The target was a helix-turn-helix transcriptional regulator from Morganella morganii.

Target sequence: MSLNQSDRMSLNKSAGALIRDLRKKKKISGEVLAGFVGVTQQQISRYERGETELTLGKLQEIAGFLGLSFWQFTDLLYSYHIKYINKK

Starting nanobody, numbered sequentially like the target: QVQLQESGGGLVQAGDSLRLSCAASGRSFSVYAMGWFRQAPGKEREFVAASGDSLRYADSVKGRFTISRNNAKNTVYLQMNSLKPEDTAVYYCVAIVVDLSSSSSDLDLSGYWGQGTQVTVSS

Folding the sequences together gives this model.
């Protein structure tokens, strides 16, 4: 089944929620994460709320500062997203 | 727990140079990334420089400030050249560290802040 725009929006929200949850668990402020990955704190907030799309390269960089390889992040993202869509 | 201790702040004149240091100490950790933020009176804290996989600088300090690390000493430095009164601020060290005592398959990262060191640049 291919993703449509609604599915991409929900995947963006799952990714953002996962970033936010991991960041908070590791006590890394949005301010610190933004500085290290070279974006504004406002942009981190938009990523975390799923209001904008992440490139694969930016996602890999963010995951690294959260202690995960890109593939470990996508594993968790899969589980996160499946829980989201299965609750419907 | 990891503690960060900044040093090297002080009062200097415009055009002078100053070197800040920040050492991370504790047990069973390694440093993933270190960086600097600053807060001027009445202003919001802002990013200055970071040393992670690559070096990053705020536009306002590019060409004047240089970040470097000594990984063996878990220490980050900020060489500040051609200082301006606008650089007056409390400078905070930050670190993202790995907890090596964890048995988790994921890296156990945590963020830490130093207490800050005052830099004052007079005209």
């Amino acid at each position: 089944m291919s993703l449509n725009q609604s599915d991409r929006m929900s995947l963006n929200k799952s990714a953002g929620a996962l970033i936010r949850d991991l960041r908070k668990k590791k006590k890394i402020s949005g301010e610190v994460l933004a500085g290290f990955v070279g974006v504004t704190q406002q942009q981190i907030s938009r990523y975390e709320r799923g209001e904008t799309e992440l490139t694969l390269g930016k996602l890999q960089e963010i995951a690294g500062f959260l202690g995960l390889s890109f593939w470990q992040f996508t594993d968790l993202l899969y589980s996160y997203h499946i829980k989201y869509i299965n609750k419907k | 727990q990891v503690q960060l201790q900044e040093s090297g702040g002080g009062l200097v004149q415009a055009g002078d140079s100053l070197r800040l240091s920040c050492a991370a100490s504790g047990r069973s950790f390694s440093v993933y990334a270190m960086g600097w933020f600053r807060q001027a009176p009445g202003k919001e804290r802002e990013f200055v420089a970071a040393s992670g996989d690559s070096l990053r600088y705020a536009d306002s300090v590019k060409g004047r400030f240089t970040i470097s690390r000594n990984n063996a000493k878990n220490t980050v430095y900020l060489q500040m050249n051609s200082l301006k009164p606008e650089d007056t601020a409390v400078y905070y060290c930050v670190a993202i560290v790995v907890d090596l005592s964890s048995s988790s398959s994921d890296l156990d990262l945590s963020g830490y802040w130093g207490q800050g060191t005052q830099v004052t640049v007079s005209s």

Nothing was tested at the bench, so all structures and changes in binding described here are computed predictions.

## Design 1: p.Ile96Phe

The swap p.Ile96Phe enlarged a CDR3 side chain that lay against the target's Ile28, Phe36 and Phe65. It was predicted to weaken binding relative to the starting nanobody, which remained the running best. The variant could not be placed reliably on the target. Perhaps a rigid ring was too bulky for this hydrophobic cluster.

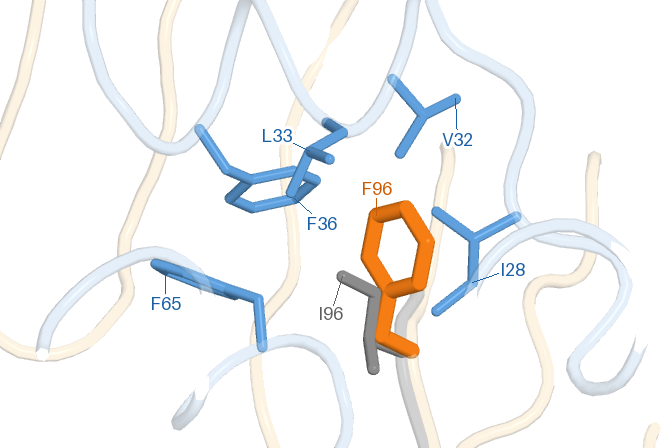
The swap p.Ile96Phe, laid onto the earlier pose, with the old side chain gray, the new one orange and target Ile28, Val32, Leu33, Phe36 and Phe65 blue. In every panel, a dashed line is a polar contact in that particular model; the discussion ignores those that don't recur across predictions.

## Design 2: p.Arg56Leu

In CDR2, p.Arg56Leu replaced an arginine that hydrogen-bonded to the target backbone at Phe36 and Val37, touched Val37 and Gly38, and formed a salt bridge with Glu61 near the like-charged Lys58. Predicted binding was essentially unchanged, and the swap was dropped. Leucine rested only on target Phe36. Hydrophobic contact and relief from charge repulsion may have offset the lost polar bonds.

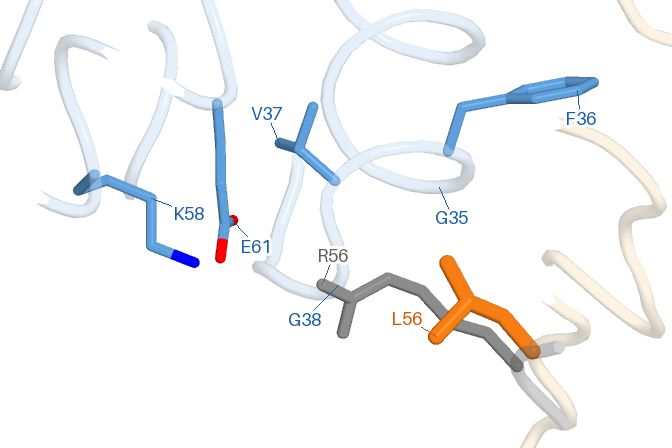
Position 56 in p.Arg56Leu, with target Phe36, Val37, Gly38, Lys58 and Glu61.

## Design 3: p.Ser51Thr

Ser51 of CDR2, which only grazed target Phe36, gained a methyl group through p.Ser51Thr. No real change in binding was predicted, so the running best stood. Threonine was equally peripheral, which probably explained its indifference, although the binder's Asp106 acquired a hydrogen bond to target Gln72.

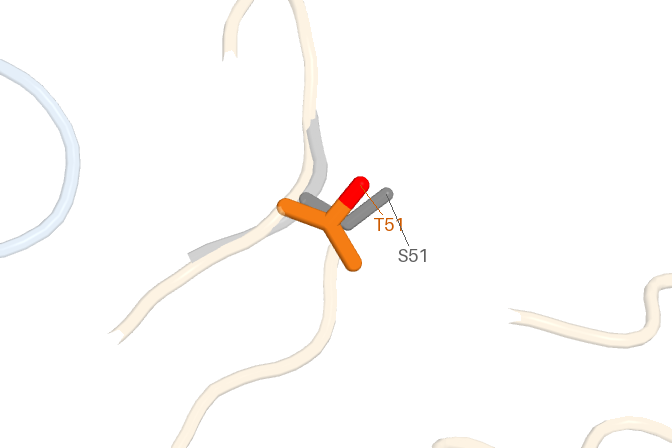
The swap p.Ser51Thr, with no target residue near enough to be drawn.

## Design 4: p.Ser110Asn

The swap p.Ser110Asn altered a CDR3 serine that brushed the target's Lys26 and Ile28. It left predicted binding about level and was not kept. Asparagine skimmed target Lys26 and Lys27, apparently finding no partner for its amide, while the binder's Leu109 lost contact with target Phe65.

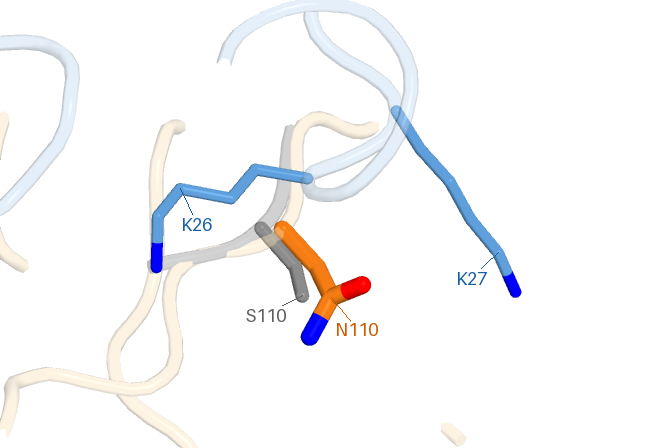
The swap p.Ser110Asn beside target Lys26 and Lys27.

## Design 5: p.Gly111Asn

With p.Gly111Asn, a side chain was added to a CDR3 glycine whose backbone hydrogen-bonded to that of target Lys26. Binding was predicted to stay much the same, and glycine was retained. Asparagine instead bonded to the backbone of target Ser29 and touched Val32, in what seemed an even exchange.

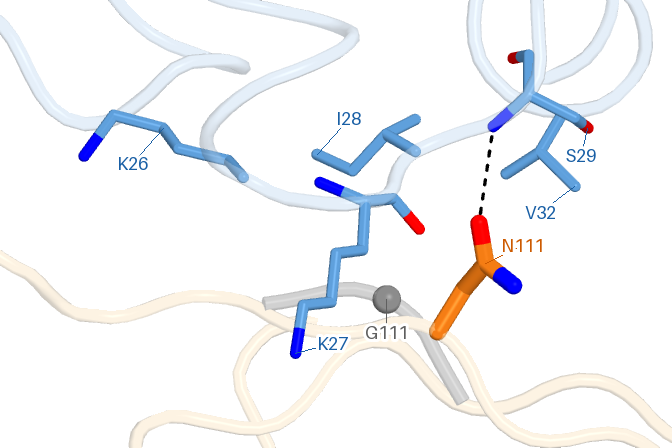
Position 111 in p.Gly111Asn, with target Lys26, Ile28, Ser29 and Val32.

## Design 6: p.Ile96Lys

The swap p.Ile96Lys put a positive charge where the binder's isoleucine met target Ile28, Phe36 and Phe65. This was predicted to weaken binding greatly and was discarded. No dependable pose emerged. Burying an ammonium group among nonpolar residues is costly, and the two substitutions together suggested that this site was sensitive to both shape and polarity.

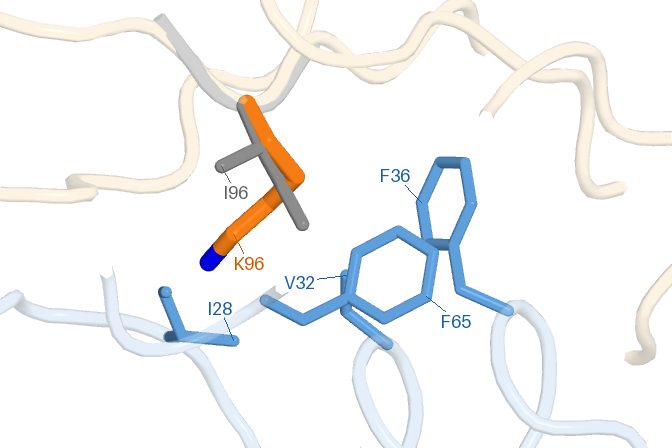
The swap p.Ile96Lys, laid onto the earlier pose among target Ile28, Val32, Phe36 and Phe65.

## Design 7: p.Ala50Ser

Ala50 of CDR2 sat against target Phe36, and p.Ala50Ser gave it a hydroxyl. The prediction showed no clear difference in binding, so alanine stayed. Serine preserved the contact, presumably because it was small enough to occupy the same space.

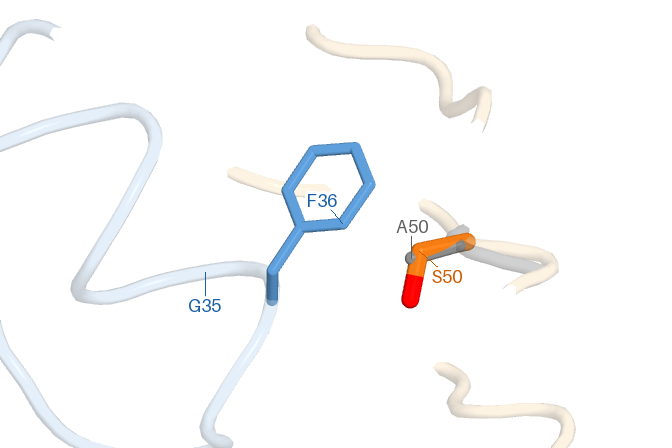
The swap p.Ala50Ser next to target Gly35 and Phe36.

## Design 8: p.Arg56Gly

The swap p.Arg56Gly removed the CDR2 side chain that reached target Phe36 through Gly38 and paired with Glu61. Binding was predicted to weaken, leaving the starting nanobody as the running best. Glycine made no lasting contact, and the binder's Asp106 parted from target Leu68. Unlike leucine, glycine offered no packing in return for the lost bonds, and it may also have loosened the loop.

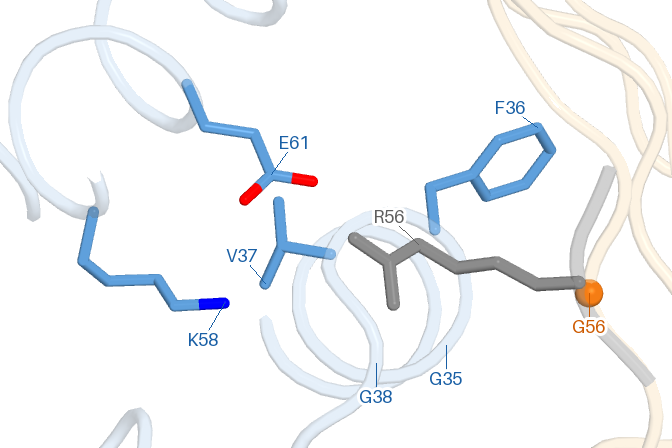
Position 56 in p.Arg56Gly, with target Phe36, Val37, Gly38 and Glu61.

## Design 9: p.Leu107His

In CDR3, p.Leu107His replaced a leucine that touched target Gly67 and used its backbone to hydrogen-bond with Lys26 and the Gly67 backbone. The swap was predicted to strengthen binding, and this design became the running best. Histidine held no persistent contact with the target in this model, so the contacts did not explain the gain.

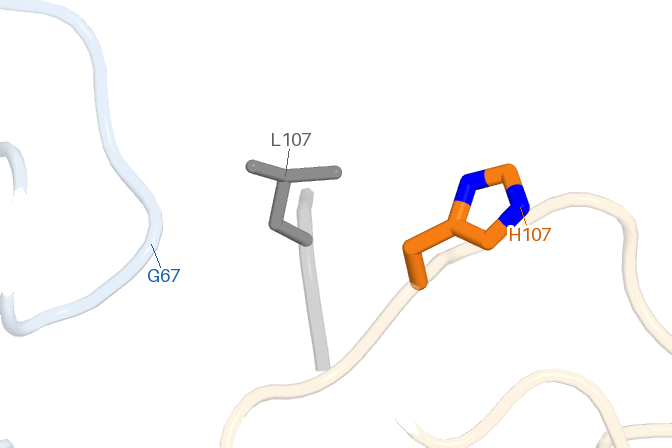
The swap p.Leu107His near target Gly67.

## Design 10: p.Gly111Glu

The swap p.Gly111Glu introduced an acid at the CDR3 glycine that shared a backbone hydrogen bond with target Lys26. It too was predicted to strengthen binding, and it joined His107 in the running best. Glutamate lay against target Val32 and hydrogen-bonded to both the backbone and side chain of Ser29. Asparagine had bonded only to the backbone, so the longer reach and second bond plausibly made the difference. Elsewhere, the binder's Leu109 gained contact with target Lys26, while Arg45 and Ile96 lost packing against target Glu31 and Phe36, respectively.

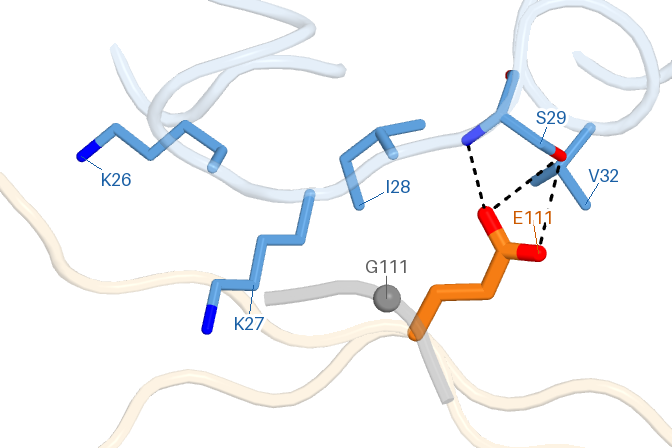
Position 111 in p.Gly111Glu, with target Lys26, Ile28, Ser29 and Val32.

## Design 11: p.Leu109Val

Leu109 of CDR3, now touching target Lys26 and Leu66, was shortened by p.Leu109Val. Stronger binding was predicted, and the swap was carried forward with the previous two. Valine kept both contacts and added target Gly67. The binder's Ala33 reached target Phe65 and Ile96 regained Phe36, although Tyr32 lost its hydrogen bond to target Gly64 and Trp113 its contact with Glu31. The smaller side chain may have let the nanobody settle more snugly onto the hydrophobic surface.

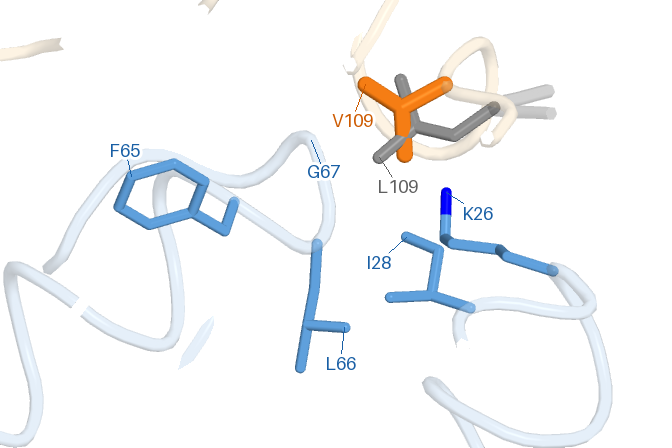
The swap p.Leu109Val among target Lys26, Ile28, Phe65, Leu66 and Gly67.

## Design 12: p.Ser110Gly

The swap p.Ser110Gly stripped the side chain from a CDR3 residue in glancing contact with target Lys26. Predicted binding hardly differed from that of the running best, which was retained. Glycine was just as marginal, suggesting, as asparagine had, that this side chain contributed little.

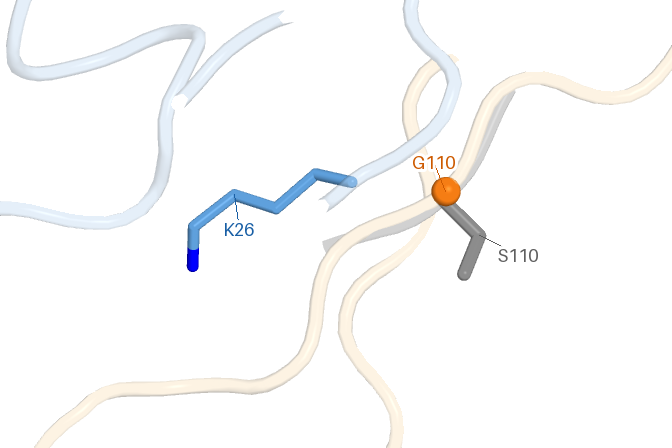
The swap p.Ser110Gly beside target Lys26.

## Design 13: p.Ser105Gly

Ser105 of CDR3 lay at the fringe of target Gly67 and Gln72 before p.Ser105Gly. The swap had no appreciable predicted effect on binding and was set aside. Glycine had no stable contact, but there had evidently been little to lose.

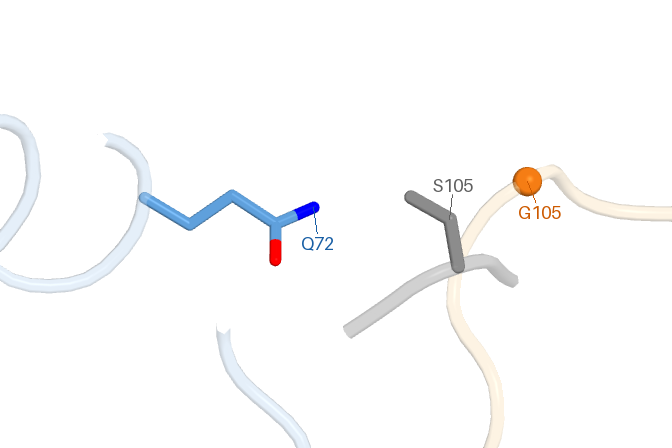
The swap p.Ser105Gly near target Gln72.

## Design 14: p.Arg56Thr

In the running best, Arg56 of CDR2 bonded to the backbone of target Phe36, touched Val37 and Gly38, and paired with Glu61 near Lys58. With p.Arg56Thr, binding was predicted to hold steady, and arginine was kept. Threonine hydrogen-bonded to the backbone of target Gly35 and touched Gly38. These short-range contacts seemed sufficient without the salt bridge.

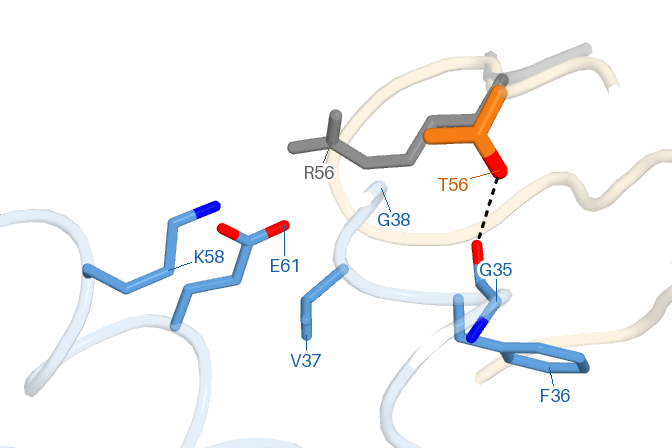
Position 56 in p.Arg56Thr, with target Gly35, Phe36, Gly38 and Glu61.

## Design 15: p.Glu111Tyr

The swap p.Glu111Tyr placed an aromatic ring in CDR3 where glutamate lay along target Ile28 and Val32 and bonded twice to Ser29. It was predicted to weaken binding and was rejected. Tyrosine still touched target Ile28 and Val32, reached Phe36 and bonded to the Phe65 backbone, but both Ser29 bonds disappeared. The binder's Ala33, Val94 and Ile96 lost target Phe65, Val32 and Ile28, respectively, though Ile96 gained Phe65. The ring probably crowded the existing core while giving up a useful polar anchor.

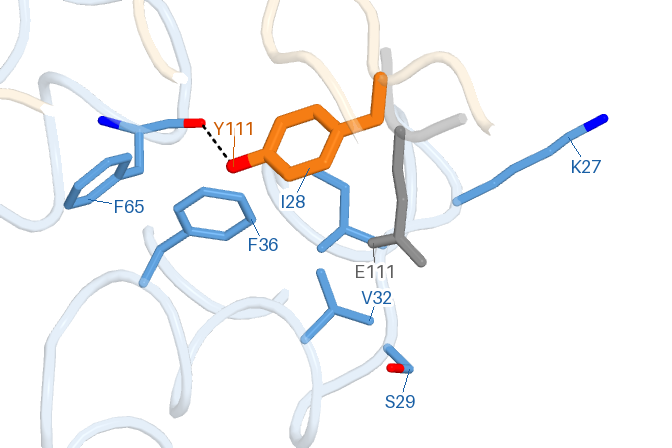
The swap p.Glu111Tyr among target Ile28, Ser29, Val32, Phe36 and Phe65.

## Design 16: p.Arg56Ile

With p.Arg56Ile, a branched hydrocarbon replaced the CDR2 arginine that engaged target Phe36 through Gly38 and Glu61. Predicted binding remained comparable, and the running best did not change. Isoleucine covered target Phe36, Val37 and Gly38. Alongside leucine, threonine and glycine, it implied that contact with this stretch mattered more than charge.

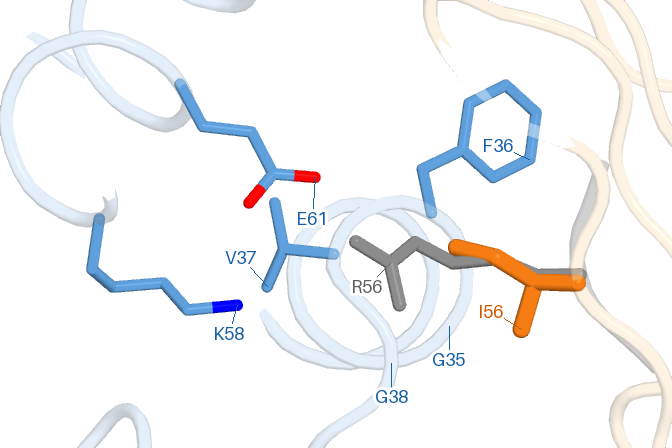
Position 56 in p.Arg56Ile, with target Phe36, Val37, Gly38 and Glu61.

## Design 17: p.Asp106Tyr

The swap p.Asp106Tyr enlarged a CDR3 aspartate that only skirted target Lys26, Gly67, Leu68 and Gln72. It was predicted neither to strengthen nor to weaken binding noticeably, and was not adopted. Tyrosine spread over target Leu68, Gln72 and Leu76, and the binder's His107 gained a backbone hydrogen bond with target Gly67. Why these additions brought no benefit was unclear.

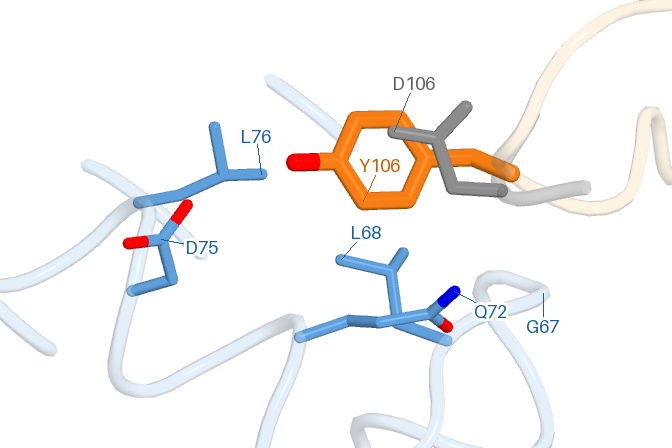
The swap p.Asp106Tyr against target Gly67, Leu68, Gln72, Asp75 and Leu76.

## The resulting interface

Design 11 was the best overall, combining p.Leu107His, p.Leu109Val and p.Gly111Glu. It was predicted, with a confidently modelled interface, to bind far more strongly than the starting nanobody.

Final sequence: QVQLQESGGGLVQAGDSLRLSCAASGRSFSVYAMGWFRQAPGKEREFVAASGDSLRYADSVKGRFTISRNNAKNTVYLQMNSLKPEDTAVYYCVAIVVDLSSSSSDHDVSEYWGQGTQVTVSS

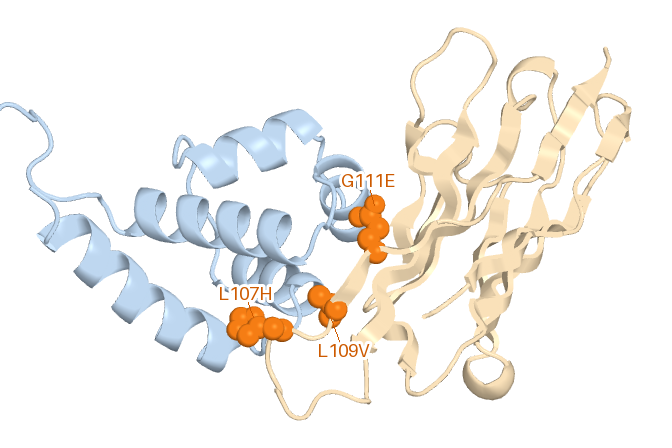
The final complex, with the target pale blue, the binder pale orange and the side chains that differ from the start as orange spheres.

The predictions favored a compact hydrophobic fit over the target's Ile28, Val32, Phe36 and Phe65. Binder Ile96 was the most sensitive position tested, supported by Tyr32, Ala33, Ala50 and Val94. The framework also contributed, untested by any swap: Phe37 and Trp113 met target Val32, Phe47 met Gly35, and Arg45 paired with Glu31.

Around this core, the models preferred glutamate at binder position 111, bonding to target Ser29, and the smaller valine at 109, against target Lys26, Leu66 and Gly67. Histidine was favored at 107 and, in the final model, touched target Lys26 and bonded to it through its own backbone, though the cause of its advantage remained uncertain. Binder position 56 needed a side chain able to reach the target around Phe36 to Gly38, but not necessarily a charged one, while 50, 51, 105, 106 and 110 tolerated the swaps tried without benefit. The predictions argued against a ring or a positive charge at 96, tyrosine in place of glutamate at 111, and glycine at 56.